Designing a minibinder against a bacterial epimerase/dehydratase domain

The target was a bacterial NAD-dependent epimerase/dehydratase domain-containing protein. Its site combined helical surfaces, a short strand and neighbouring loops.

Target sequence: MSRICHAAARNAEPDFADRPDGKIFEDDQADWTYVKDVARGIQMVHMAERLNHRVYNVASGRASSNKDVVEAARKAAPGARGSVLKPGRTPGNATNPATDLSRIGEVGYKPVHTIETGVAAYIDWLRTNPQ

Starting 66-residue binder: SGFMKVTLHVIDEPETPEERAAREAEFERLLRAFGGIALPSADDIEIVEARPGDDEGHFVLVLRRR

Structure prediction before any mutation:
């Protein structure tokens, strides 16, 4: 995730030379949640008058693949090139399904960003905040 | 990075002076780990523990409420 967005912010190809073939599996996935949604979810749990639980997942409720992230980055930074994806998923890896948001939904939390809008917002932030 | 998943644990116990000092130090570590992306301020939010979760980009936070 991070390498894909940082490279896109520079209109460059992400560097995965530390991988055996320089590529990542397109179907590997996780619930990638843009930090502004995370911050808002934490604040809403903090401010809620009553809590029915003691453990909350703050997440997007969607599983996004490496393919989804690369496609979102290409839309946000059309100058970003390169084929870093290979078919399939890492053998033996957990599926990493979408996160159940039913608990945090009780405090009124709903994610605002999709992977597409989150990636675009992050790339824009990286371009204006080089670190 | 700009993306993460958080598991948030909530406690209602009063904060001792020792616990407050630990929270302030841990909040500084969180700011560095998030690359300068702001979490809710310590004035309103008491994060008393932060650690990596089981997966890349997953964090476990402990929030003390009043």
């Amino acid at each position: 995730m991070s390498r894909i967005c940082h490279a896109a912010a520079r209109n460059a190809e992400p560097d995965f030379a530390d991988r055996p073939d320089g590529k990542i599996f397109e179907d590997d996935q996780a619930d990638w949640t843009y930090v502004k949604d995370v911050a808002r979810g934490i604040q809403m749990v903090h401010m809620a008058e009553r809590l029915n639980h003691r453990v909350y997942n703050v997440a997007s409720g969607r599983a996004s693949s490496n393919k989804d992230v690369v496609e979102a980055a290409r839309k946000a930074a059309p100058g970003a090139r390169g084929s870093v994806l290979k078919p399939g998923r890492t053998p033996g890896n957990a599926t990493n399904p979408a996160t159940d948001l039913s608990r945090i939904g009780e405090v009124g939390y709903k994610p605002v960003h999709t992977i597409e809008t989150g990636v675009a917002a992050y790339i824009d932030w990286l371009r204006t905040n080089p670190q | 990075s700009g993306f993460m998943k958080v598991t948030l644990h909530v406690i209602d116990e009063p904060e001792t002076p020792e616990e407050r000092a630990a929270r302030e130090a841990e909040f500084e570590r969180l700011l560095r780990a998030f690359g300068g992306i702001a979490l809710p301020s310590a004035d309103d939010i008491e994060i008393v523990e932060a650690r990596p979760g089981d997966d890349e980009g997953h964090f476990v936070l402990v929030l003390r409420r009043r």

All structures and binding outcomes here came from computation rather than experiment. Each variant carried mutations in the binder and was compared with the template, the best design up to that point.

1. L8K+V10G altered the binder's first strand, which paired with the target's backbone. L8 had packed against target I42, V45, Y56 and V58, and V10 against target L51 and Y56. The pair was instructive because it greatly impaired predicted binding. No reliable bound arrangement emerged. Burying a charge and removing a nonpolar side chain could each have been responsible.

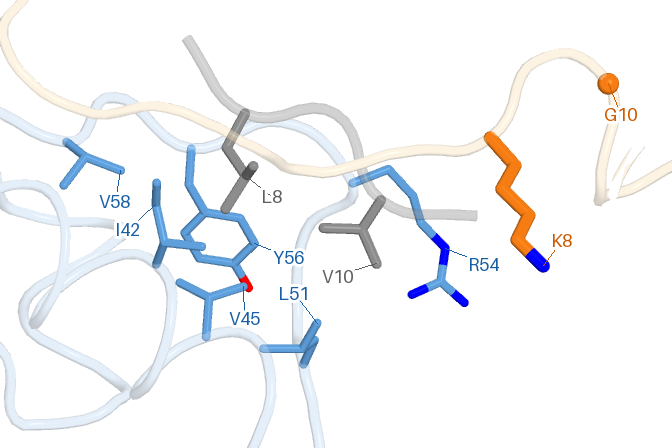
L8K+V10G overlaid on the template's pose near target I42, V45, L51, R54, Y56 and V58, with old side chains gray, new ones orange and target residues blue. The close-ups each come from a single predicted structure, whose polar contacts are dashed; the text follows the consensus of the predictions, so the two can differ.

2. L63W enlarged a third-strand residue that rested on target H46. Carrying it, the binder was predicted to attach less firmly. The tryptophan also reached target I42 and V45, but binder V6 and L8 lost packing on target V58 and Y56, respectively. The bulky ring probably disturbed the neighbouring strand's fit.

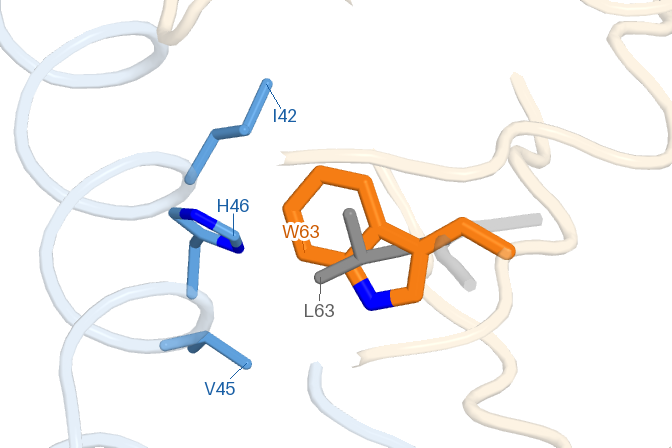
L63W beside target I42, V45 and H46.

3. D44Q+L63E changed two neighbours of target H46, which hydrogen-bonded to binder D44's backbone and packed against binder L63. In the modelled complex, this variant reduced affinity. E63 hydrogen-bonded to the histidine, but Q44 only grazed the target, and binder L8 lost packing on target Y56 and V58. The new polar contact apparently did not offset the losses.

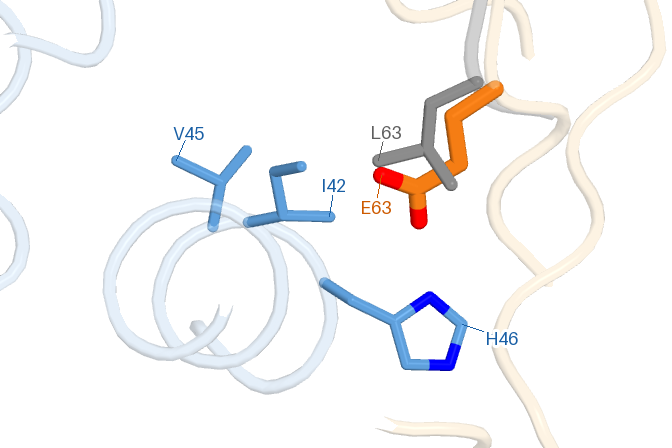
L63E beside target I42, V45 and H46.

4. S1A changed the binder's first residue, which lightly brushed target S2 and Y122. It left predicted binding about the same. Alanine made equally faint contact, suggesting that the serine hydroxyl contributed little.

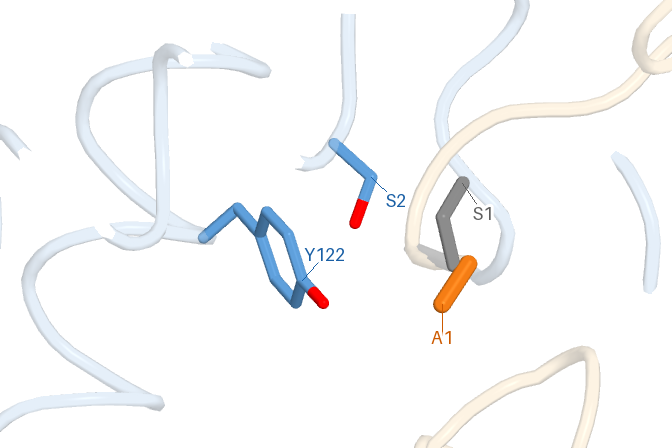
S1A beside target S2 and Y122.

5. K5N+L39A replaced a strand lysine that hydrogen-bonded to target T99 and a loop leucine that grazed target I42. Introducing the pair gave tighter predicted binding, and it became the template. N5 hydrogen-bonded to the backbone of target D31 and packed on target A59, while A39 made no lasting contact. Binder I37 and A38 also gained packing on target K36. The short amide may have suited the nearby backbone, although neither mutation was tested alone.

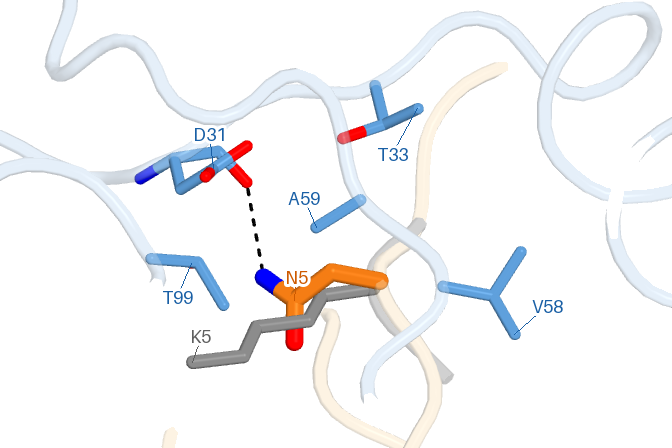
K5N among target D31, T33, V58, A59 and T99.

6. F27Y+G35M changed a helix residue and a loop glycine, neither in steady contact with the target. The combination impaired predicted binding. Both replacements also stayed off the target, while binder A38 lost contact with target K36, hinting at an indirect effect on the loop.

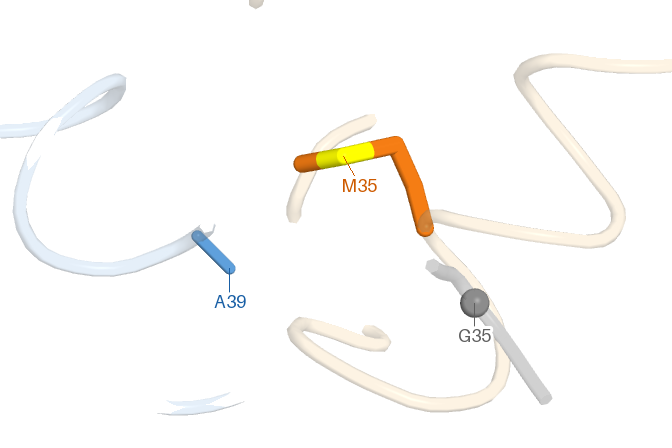
G35M near target A39.

7. G2M+L8I replaced the glycine whose backbone hydrogen-bonded to target V35 and Y122, and the leucine in the target's hydrophobic patch. With both, the binder was expected to attach less firmly. M2 added packing but lost the bond to target Y122. I8 kept its backbone bond to target Y56 but stopped packing against it, perhaps because isoleucine branches closer to the backbone. Either loss could have mattered.

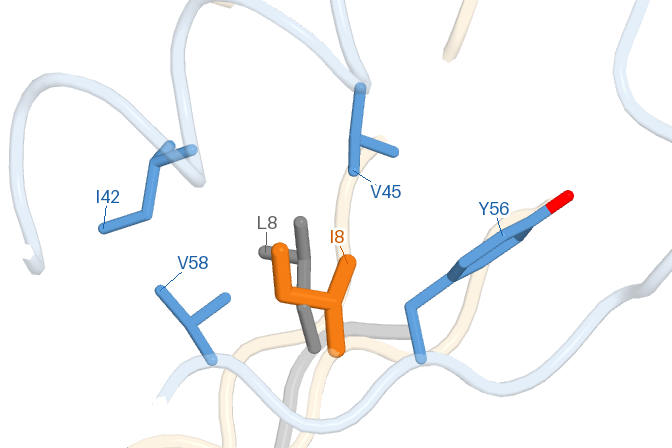
L8I among target I42, V45, Y56 and V58.

8. G35M was next made alone, at the glycine that lacked steady target contact. In the model, it strongly reduced affinity. Methionine now touched target A39, but binder I37 lost packing on target Y34 and K36. Both G35M variants thus lost nearby loop contacts, suggesting that the loop needed a backbone shape that glycine adopts readily.

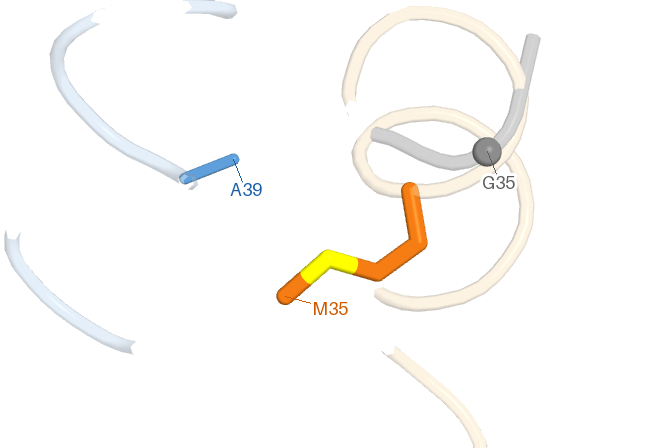
G35M beside target A39.

9. F3H replaced a ring nestled among target M1, W32, T33, Y34, G118, V119 and Y122. It made predicted binding much worse. Histidine kept most of these neighbours but lost target G118. Its smaller, more polar ring probably suited this largely nonpolar pocket poorly.

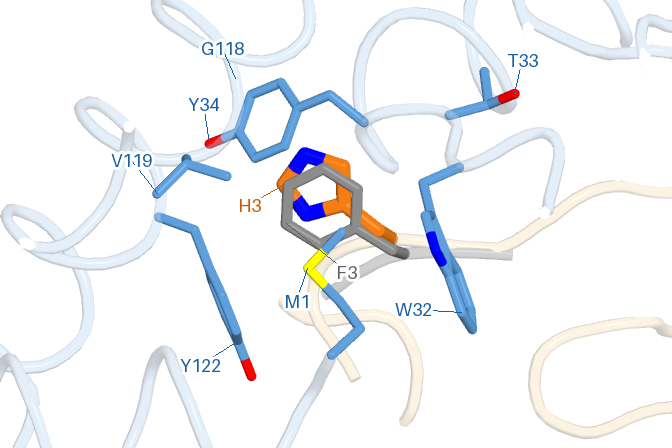
F3H among target M1, W32, T33, Y34, G118, V119 and Y122.

10. V10A+I37T shrank two hydrophobic side chains. V10 had touched target L51 and Y56, and I37 target Y34, V35, K36, Y122 and W125. Introducing both gave looser predicted binding. A10 retained only its backbone bond to target R54, and T37 had no stable contact. Lost nonpolar packing was the likely cause, though its division between the positions was unknown.

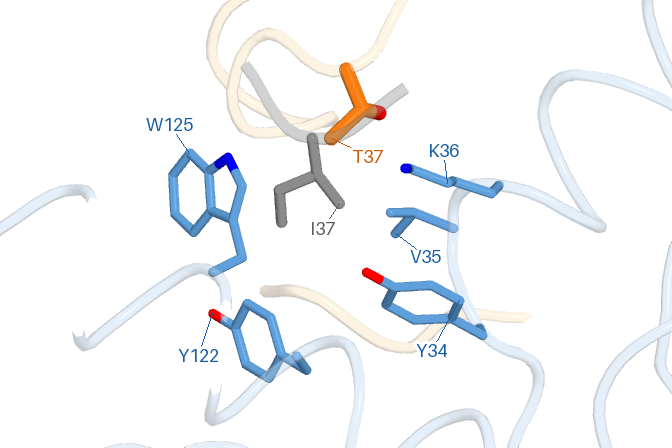
I37T near target Y34, V35, K36, Y122 and W125.

11. F27Y+F34L changed two helix residues. F27 had no steady target contact, whereas F34 lay against target V35, V38 and A39. The pair improved predicted binding and became the template. Y27 stayed off the target, and L34 kept target V35 and V38. Binder P40 gained packing on target I42 and Q43, and binder L61 on target I42, although some other contacts lapsed. The smaller leucine may have let the binder settle differently, but its effect was not separated from Y27's.

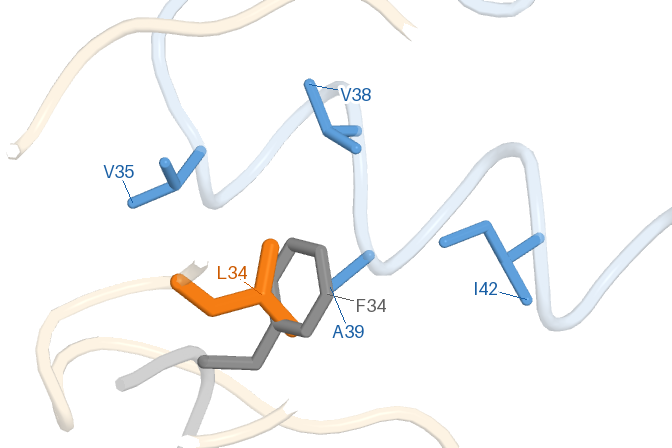
F34L near target V35, V38, A39 and I42.

12. G2V+L8R replaced the glycine bonded to target V35 and Y122, and the leucine now packed on target V45, Y56 and V58. Carrying these, the binder was predicted to attach far less firmly. No dependable docking arrangement was found. As with L8K, a charge aimed at a hydrophobic patch was a plausible cause, though G2V could also have contributed.

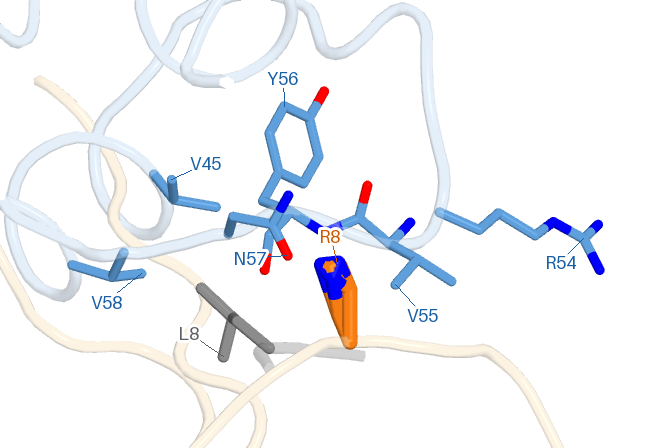
L8R overlaid on the template's pose near target V45, R54, V55, Y56, N57 and V58.

13. N5V removed the amide that bonded to target D31's backbone and packed on target A59. This sharply reduced modelled affinity. Valine touched both residues, but its side chain could not hydrogen-bond, and binder P40 lost packing on target I42 and Q43. The result suggested that asparagine's polar contact mattered.

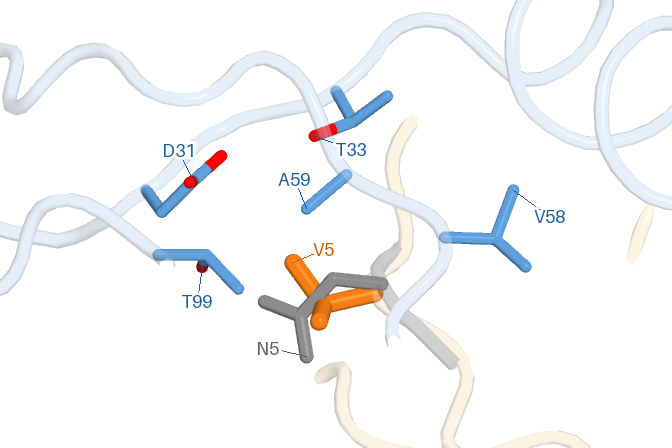
N5V among target D31, T33, V58, A59 and T99.

14. L61T shortened a third-strand residue that rested on target I42. It made predicted binding far worse. Threonine had no steady target contact, and binder P40 and S41 lost their contacts with target Q43. Leucine's nonpolar reach probably helped seat the binder against this target helix.

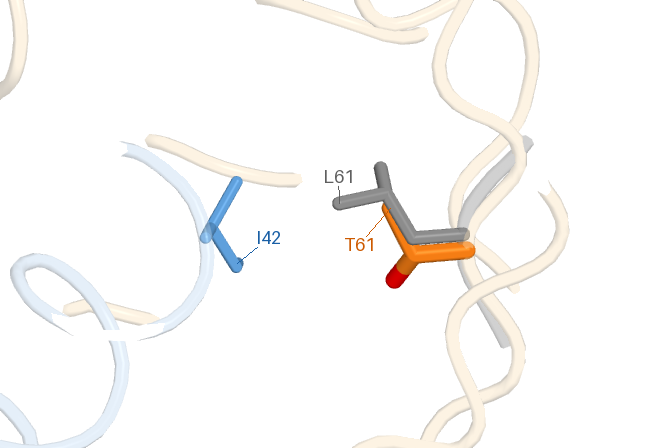
L61T near target I42.

15. A38Y+D44A changed loop residues that packed on target K36 and skimmed target H46, respectively. Introducing them gave much looser predicted binding. Y38 touched target A39 instead, A44 still skimmed the histidine, and binder P40 lost packing on target I42 and Q43. The large ring may have displaced the loop, but the lost charge could also have counted.

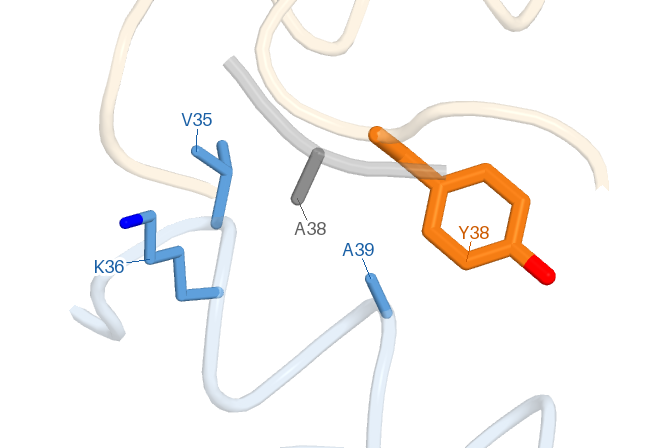
A38Y near target V35, K36 and A39.

16. V6L+L30M changed a strand valine that packed on and backbone-bonded to target V58, and a helix leucine that grazed target I42. Together they impaired predicted binding. L6 additionally reached target V38 and I42, but M30 had no lasting contact, and binder N5 lost packing on target A59. The larger residue may have shifted the strand, though it was not tested alone.

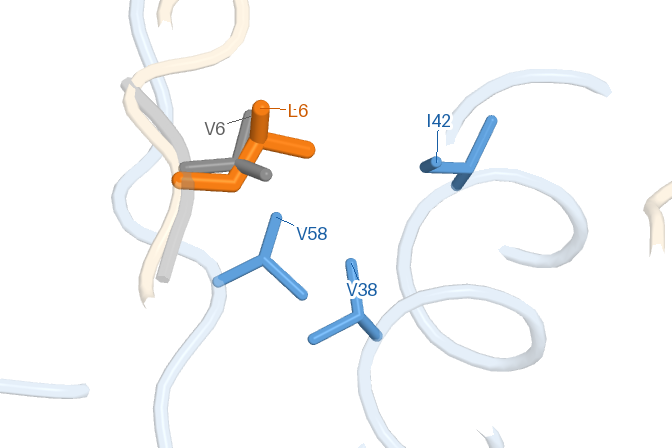
V6L among target V38, I42 and V58.

17. D44E lengthened an acidic loop residue that only brushed target H46. Carrying it, the binder was predicted to attach more firmly, and this variant became the template. Glutamate touched the histidine just as lightly, so the contacts did not explain the gain.

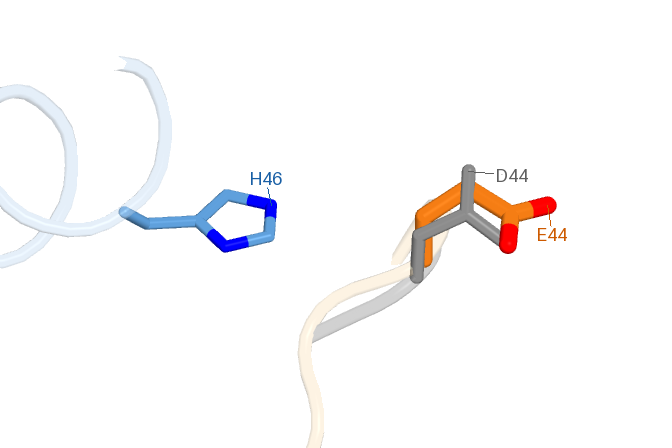
D44E beside target H46.

The best design overall carried K5N+F27Y+F34L+L39A+D44E. Its predicted binding was far better than the starting binder's, and its interface was modelled with confidence.

Final sequence: SGFMNVTLHVIDEPETPEERAAREAEYERLLRALGGIAAPSADEIEIVEARPGDDEGHFVLVLRRR

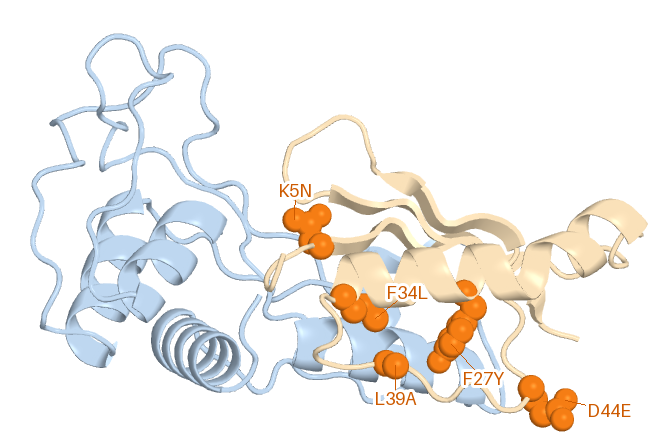
The final complex, with the target pale blue, the binder pale orange and side chains differing from the start as orange spheres.

For this target, the predictions favored a binder strand paired with the backbone of target R54, Y56 and V58, presenting nonpolar V6, L8 and V10. They favored binder F3 in the pocket around target W32 and Y122, and N5 as a short polar partner for target D31's backbone. Along the target's helices, they favored hydrophobic L34, I37, L61 and L63. Binder G2, G35 and A38 were best left small, and glutamate was preferred at binder position 44. Throughout, binder D12 and R65 were left unchanged, and in the final model they formed a salt bridge with target R54 and bonds to the backbone of target H46 and A48, respectively.

Several of these preferences rested on paired mutations and remained tentative. The predictions argued against charge at binder position 8, smaller polar replacements for the nonpolar anchors, and extra bulk that gained local contacts while unsettling the neighbouring strand or loop.